The target was the group-specific protein from Bacillaceae, possibly a single domain of it.

Target sequence: MLLQKTLHLAVLIFFFFNLSTVYAKVNNDIEIMDIEENKIIKKIPTDSNIQLETEKVIKDINGFVKAFKPIPDKGYMIKIPLDPSYHLENKWINTIIDEVILIIPETEKPFLLTFDDENNPYFFTFQIKIDNLLKTLEFPI

Starting nanobody binder, numbered sequentially along the chain: QLQLVESGGGLVQAGGSMRLSCAASRNIALSIVGWHRQAPGKQRELVAKIWLGTTSYADSVKGRFTISRDNTKNTVYLQMNSLKVEDTAVYYCAAYEVFGGSDYWGQGTQVTVSS

Predicted structure:
Amino acid sequence: MLLQKTLHLAVLIFFFFNLSTVYAKVNNDIEIMDIEENKIIKKIPTDSNIQLETEKVIKDINGFVKAFKPIPDKGYMIKIPLDPSYHLENKWINTIIDEVILIIPETEKPFLLTFDDENNPYFFTFQIKIDNLLKTLEFPI
Amino acid sequence: QLQLVESGGGLVQAGGSMRLSCAASRNIALSIVGWHRQAPGKQRELVAKIWLGTTSYADSVKGRFTISRDNTKNTVYLQMNSLKVEDTAVYYCAAYEVFGGSDYWGQGTQVTVSS
């Protein structure tokens, strides 16, 4: 009787602990960083419209950034998590990605940063305008 | 919680070389990672930092020290060449997570340069 009560209590404690961890939410917000200030200036919940606009940019990848130091001194970096993950397949890379970084220099065209499954960085160019994506992020610049 | 563990320190003769390692418990590819040092009786100073392949160095170590990373091992290195007695210090690895805004520090590794 006492052993069964302690086992039942242990199971209840274990269940509540696991239920809490199941409901524990990983904060996977979109984050906008000001490069010059080195600060997060905005956080935005993910949503499907942002991912749809982001995927249009990913599909428009057309080459590599040619700079030796691709991170500019001024502008923005926007971390955009992808849920669901995106299968990126083009002539340079074939991997599953769960985020991209949109880099918006102050005076040059924006570009994308992502990582392969070995954490190697890829700096991709694209031609599509990002005005619609920035509108969905409520971050007109 | 990000953990950083430094290794590779020890005793070396002046003019010698040594490589420090900073192993991270998870992915640091987006982190700004720096090596700092603190000599006895002095303030801690930034020696080198790396962010996405961009590096910078303190004037006192330019041309002698090289910071690098291996993203597949979540490890950052400090190659120290032409070591001088004044390079004697405890060397600390630090990482700043750009997204999320948190700093993390290792416990340090002693580098001693004998004449």

All structures and binding outcomes here were predicted in silico, and none was measured.

## Trial 1

Substitution of G to S at position 100, in the binder's CDR3, scored below the starting design, which served as the first reference. The backbone of G100 had hydrogen-bonded to target E31, whereas the variant could not be placed reliably. Glycine may permit a backbone conformation that is unfavorable for residues with side chains.

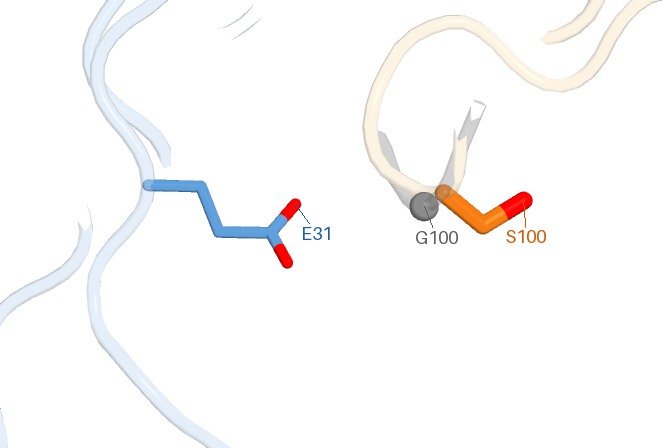
G to S at position 100, overlaid on the reference pose near target E31, with the old residue gray, the new orange and target residues blue. Each close-up shows one of several predicted models, with close polar atoms joined by dashes; the text follows the consensus of the predictions, so the two can differ.

## Trial 2

Together, W to Y at position 51 (CDR2) and F to I at position 99 (CDR3) were predicted to be damaging. W51 had rested against target I71 and M77, and F99 against target E31, I40, M77, K79 and I101. No dependable binding mode remained. Isoleucine may cover that broad patch less well than an aromatic ring, although the two effects were not separated.

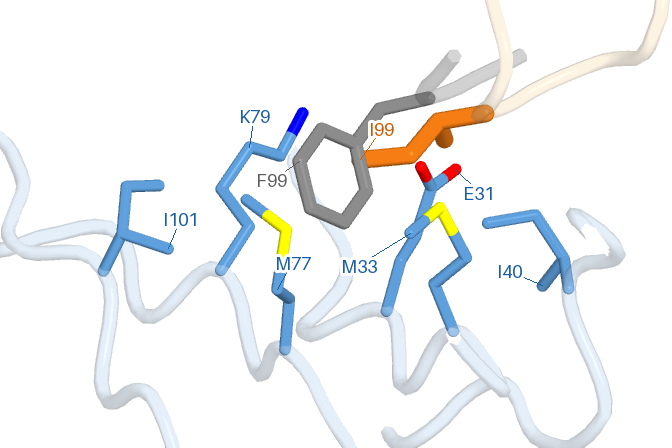
F to I at position 99, overlaid on the reference pose among target E31, I40, M77, K79 and I101.

## Trial 3

A variant with V to W at position 98 and G to D at position 100 was expected to be a weaker binder. In the reference, V98 contacted target M33 and G100 bonded to target E31; the variant's placement was uncertain. Either the bulk of tryptophan or repulsion between aspartate and that glutamate could have contributed.

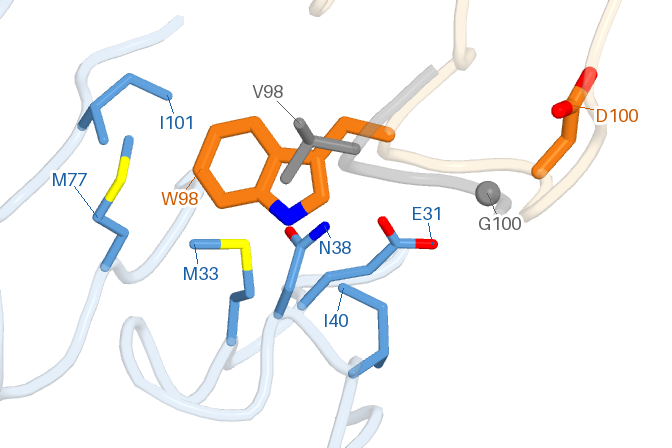
V to W at position 98 and G to D at position 100, overlaid on the reference pose near target E31, M33 and M77.

## Trial 4

With G to R at position 100, the modelled interface deteriorated. Arginine could in principle pair with target E31, yet no convincing complex emerged. As with serine, this suggested that the backbone freedom of glycine mattered more than an added polar group.

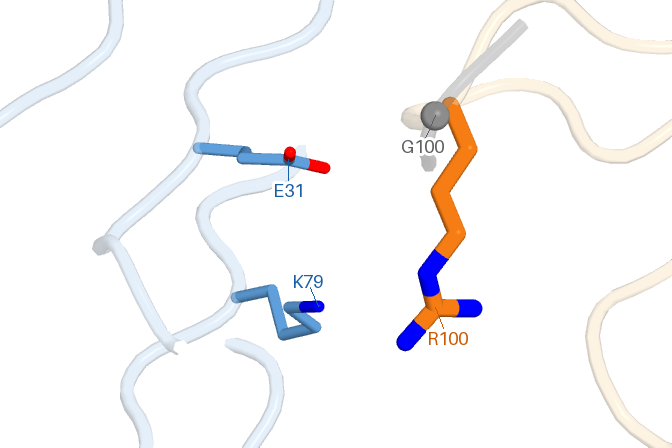
G to R at position 100, overlaid on the reference pose beside target E31 and K79.

## Trial 5

Changing V to I at position 98 gave a variant that scored below the reference. Isoleucine kept the branched, hydrophobic character of the valine lying against target M33, but the binder's orientation became unclear. This site may have had little room for even one more carbon.

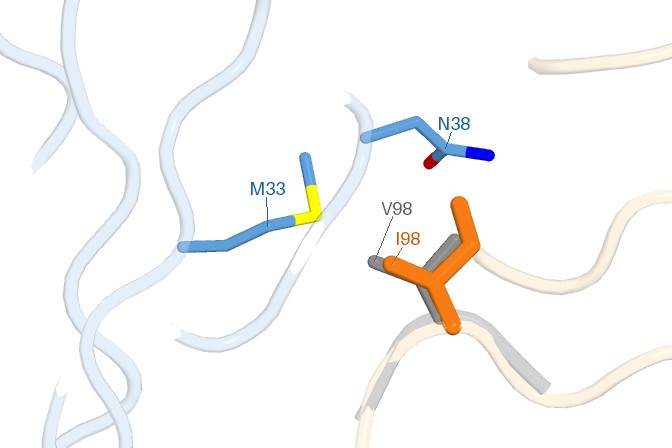
V to I at position 98, with target M33 and N38.

## Trial 6

Substitution of V to L at position 98 was predicted to be damaging. Leucine branches farther from the backbone than isoleucine, but it too left the complex poorly defined. The smaller valine appeared to suit the contact with target M33 better.

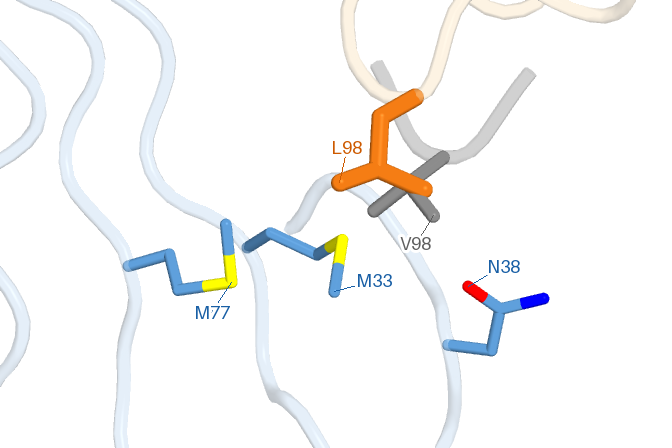
V to L at position 98, with target M33, N38 and M77.

## Trial 7

The variant carrying F to H at position 99 was expected to be a weaker binder and had no reliable placement. Histidine retains a ring but is smaller and more polar, probably a poorer match for the hydrophobic target residues I40, M77 and I101 that F99 had covered.

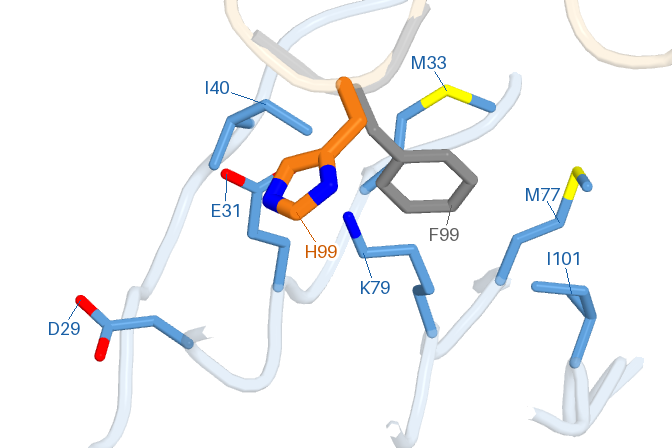
F to H at position 99, overlaid on the reference pose among target E31, I40, M77, K79 and I101.

## Trial 8

With W to F at position 51, the modelled interface improved, and this variant became the reference. W51 had packed against target I71 and M77, whereas F51 only grazed M77. Reduced contact did not itself explain the gain, though a smaller ring may have been easier to accommodate.

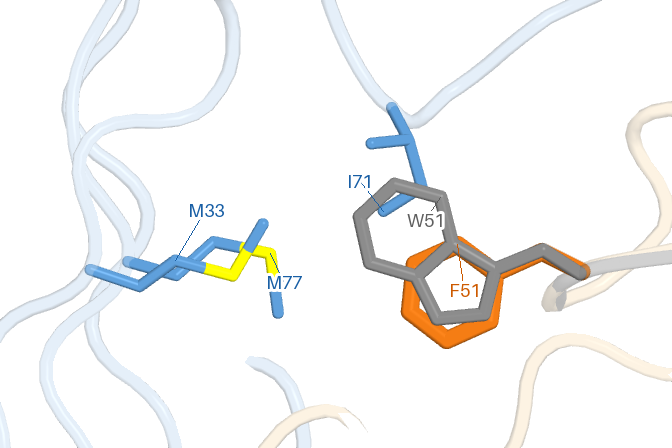
W to F at position 51, with target M33, I71 and M77.

## Trial 9

Combining E to Q at position 97 with V to L at position 98 gave a variant that scored far below the new reference. E97, in CDR3, had no persistent target partner, while V98 lay against target M33. The variant could not be positioned with confidence. Leucine had been unfavorable alone, but any further cost of removing the charge was not isolated.

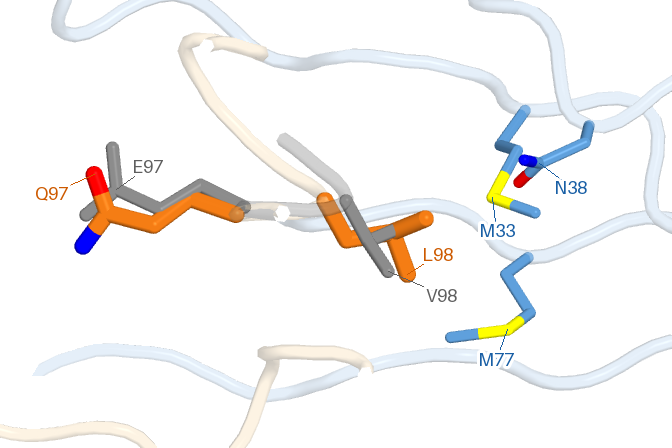
E to Q at position 97 and V to L at position 98, overlaid on the reference pose near target M33, N38 and M77.

## Trial 10

Substitution of G to Y at position 100 was predicted to be severely damaging. The arrangement in which G100 bonded to target E31 gave way to an uncertain one. Small, charged and aromatic replacements had now all fared poorly, consistent with a need for glycine itself.

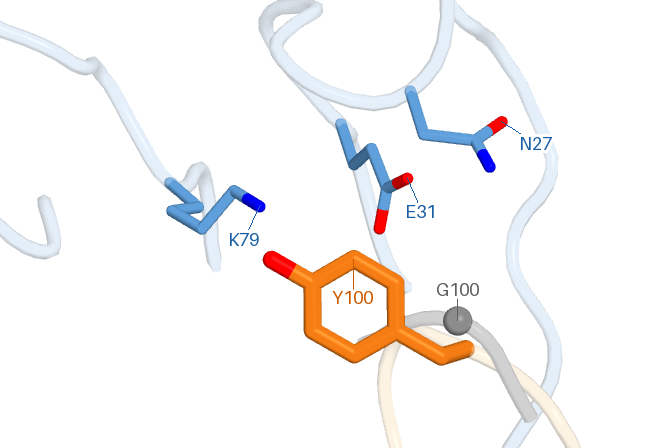
G to Y at position 100, overlaid on the reference pose near target N27, E31 and K79.

## Trial 11

The CDR3 substitution Y to T at position 96 scored below the reference. Y96 had brushed target N38, and the shorter threonine made no lasting contact. So marginal a contact hardly accounted for the result; the ring may also have supported the loop.

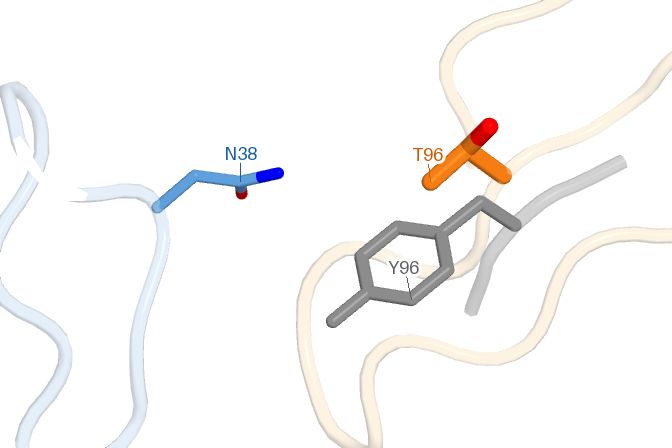
Y to T at position 96, with target N38.

## Trial 12

This trial combined L to I at position 30 in CDR1 with F to Y at position 51, G to I at position 53 and T to D at position 54 in CDR2. The variant was expected to be a stronger binder and became the reference.

The binder shifted on the target. Where L30 had contacted target I101 and F115, I30 met L113, F115 and P121. I53 reached target F68, adding hydrophobic packing where glycine had offered none. Y51 lightly touched target K69 and I71 instead of M77, and D54 lacked the faint contact of T54 with target K69.

Elsewhere, binder N27 exchanged its hydrogen bond to target N119 for packing against F115, and binder A29 gained target P121. Binder L52 left target I71 and F115 and picked up P70. The new nonpolar contacts plausibly helped, but this trial could not assign the gain to any one substitution.

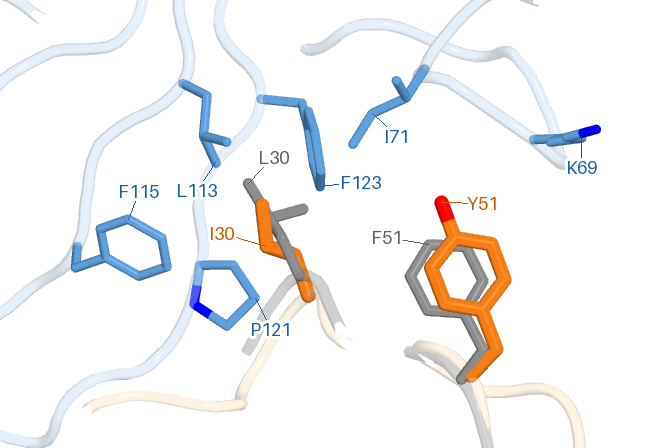
L to I at position 30 and F to Y at position 51 near target K69, I71, L113, F115 and P121, with the old binder overlaid on the new pose.

## Trial 13

With I to L at position 30 and D to W at position 54, the modelled interface deteriorated sharply. I30 had sat against target L113, F115 and P121, while D54 had no stable partner. No trustworthy pose was obtained, so disturbed packing at position 30 could not be distinguished from added bulk at position 54.

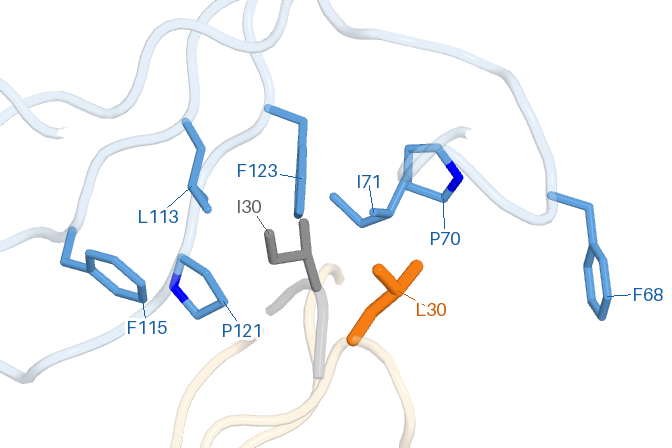
I to L at position 30, with target residues including L113, F115 and P121.

## Trial 14

On its own, I to L at position 30 scored far below the reference. The binder moved, and L30 returned to target I101 and F115, giving up L113 and P121. Binder N27 also lost target F115 and N119, and binder A29 lost target P121. In this background, the shape of isoleucine apparently supported the packing of neighboring CDR1 residues.

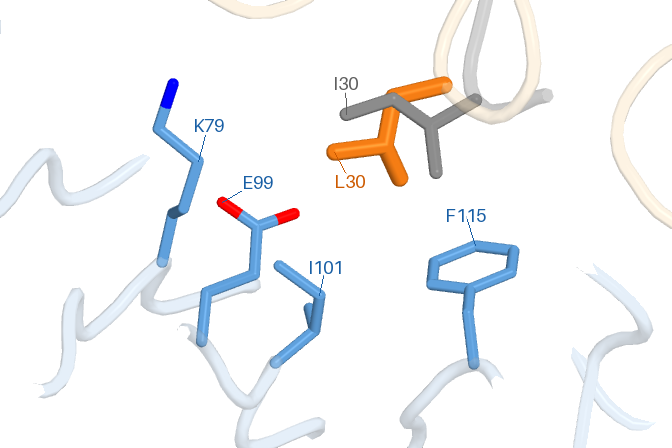
I to L at position 30 near target I101 and F115, with the old binder overlaid on the new pose.

## Trial 15

Pairing A to R at position 29 with I to L at position 30 was predicted to be advantageous, and both were carried forward. A29 had contacted only target P121. R29 formed salt bridges with target D98 and E99, lay against F115 and N119, and hydrogen-bonded to N119.

The pose shifted, placing L30 on target I101 and F115. Binder L52 traded target P70 for I71, L113 and F115, while binder N27 lost target F115 and N119. Because leucine alone had been strongly unfavorable, the rescue was attributable to arginine, whose long, positive side chain probably anchored CDR1 to the acidic pair.

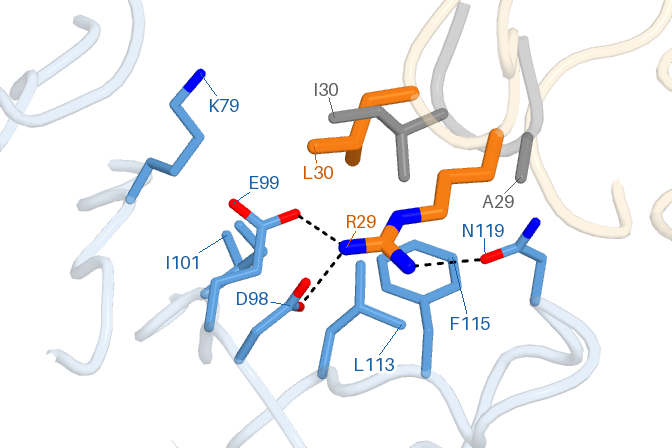
A to R at position 29 and I to L at position 30 near target D98, E99, I101, F115 and N119, with the old binder overlaid on the new pose.

## Trial 16

The variant with Y to F at position 51 scored above the reference and replaced it. Y51 had skimmed target I71 and M77, and F51 skimmed only I71, but binder F99 gained contact with target I101. Removing the hydroxyl may have let CDR3 settle more closely. As in trial 8, phenylalanine was favored despite making little direct contact.

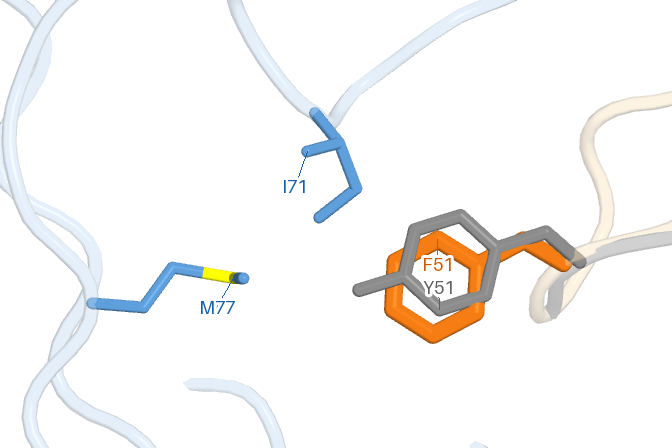
Y to F at position 51, with target I71 and M77.

## Trial 17

Together, I to G at position 53, D to S at position 54, V to L at position 98 and S to P at position 102 were predicted to be damaging. G53 lost the packing of I53 against target P70 and F123, and S54 lost the glancing contacts of D54 with target F68 through I71. L98 met target M77 instead of M33, while binder F99 gained target M33 and lost I40.

Neither residue at position 102 engaged the target steadily. Lost hydrophobic cover in CDR2 and rearranged CDR3 packing were both plausible causes.

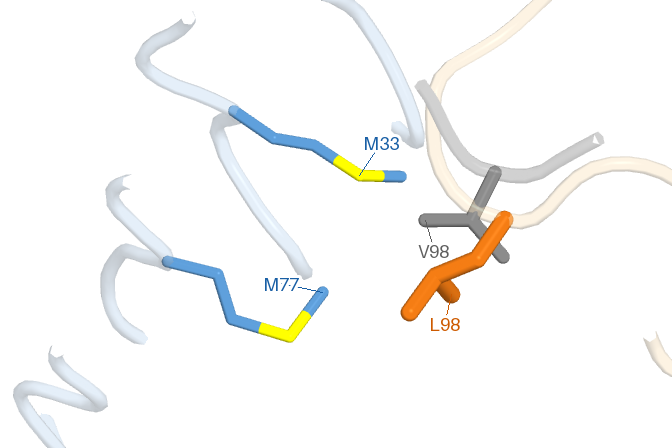
V to L at position 98, with target M33 and M77.

## Trial 18

A variant combining L to F at position 52, I to V at position 53, D to Q at position 54 and Y to R at position 96 was expected to be a weaker binder. F52 kept the contacts of L52 with target I71, L113, F115 and F123 and added P121, whereas V53 no longer reached target P70 or F123. Q54 rested on target K69, and R96, like Y96, just grazed target N38.

Binder V98 and F99 gained target M77 and M33, respectively. The added contacts may not have offset the loss at position 53, although no substitution was tested separately.

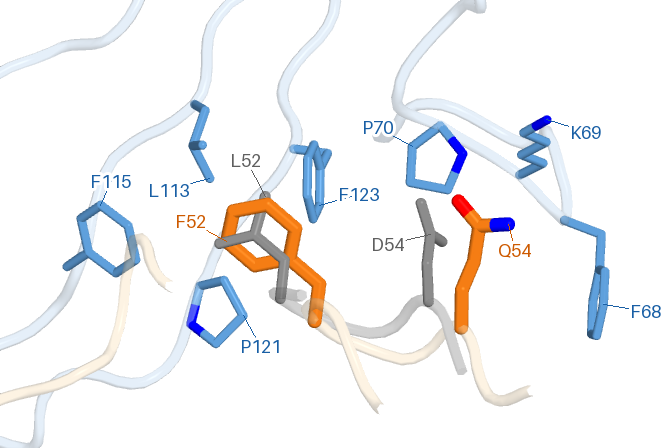
L to F at position 52 and D to Q at position 54, with target K69, L113, F115, P121 and F123.

## Final design and target preferences

The best design came from trial 16 and scored far above the start, with a confidently predicted interface. It carried A to R at position 29, W to F at position 51, G to I at position 53 and T to D at position 54.

Final sequence: QLQLVESGGGLVQAGGSMRLSCAASRNIRLSIVGWHRQAPGKQRELVAKIFLIDTSYADSVKGRFTISRDNTKNTVYLQMNSLKVEDTAVYYCAAYEVFGGSDYWGQGTQVTVSS

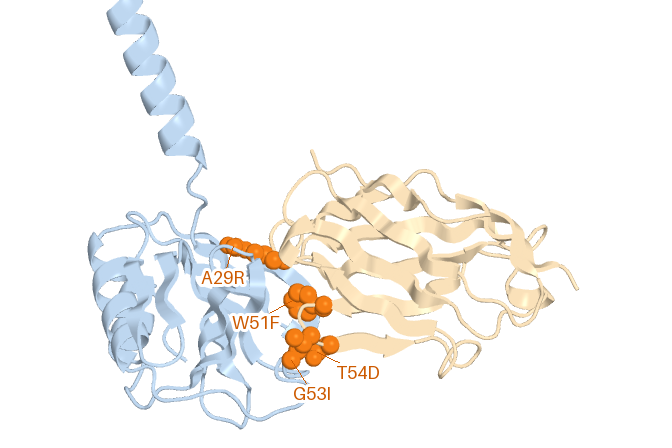
The final complex, with the target pale blue, the binder pale orange and side chains that differ from the start shown as orange spheres.

The predictions favored a largely hydrophobic interface with a charged anchor. In CDR1, arginine at position 29 paired with target D98 and E99, while L30 covered target I101 and F115; before that arginine was added, isoleucine was preferred at position 30. In CDR2, aliphatic L52 and I53 covered target P70, I71, L113, F115 and F123, and phenylalanine was preferred to tryptophan or tyrosine at position 51. In CDR3, the favored residues were compact V98 against target M33, aromatic F99 across target I40, M77 and I101, and G100 with its backbone bonded to target E31. Binder framework residues N71 and T72, never varied, contacted target N119 and E118, respectively.

The predictions argued against adding a side chain at position 100, enlarging V98, or replacing F99 with histidine or Y96 with threonine. Shortening I53 also appeared unfavorable, although it was tested only alongside other substitutions.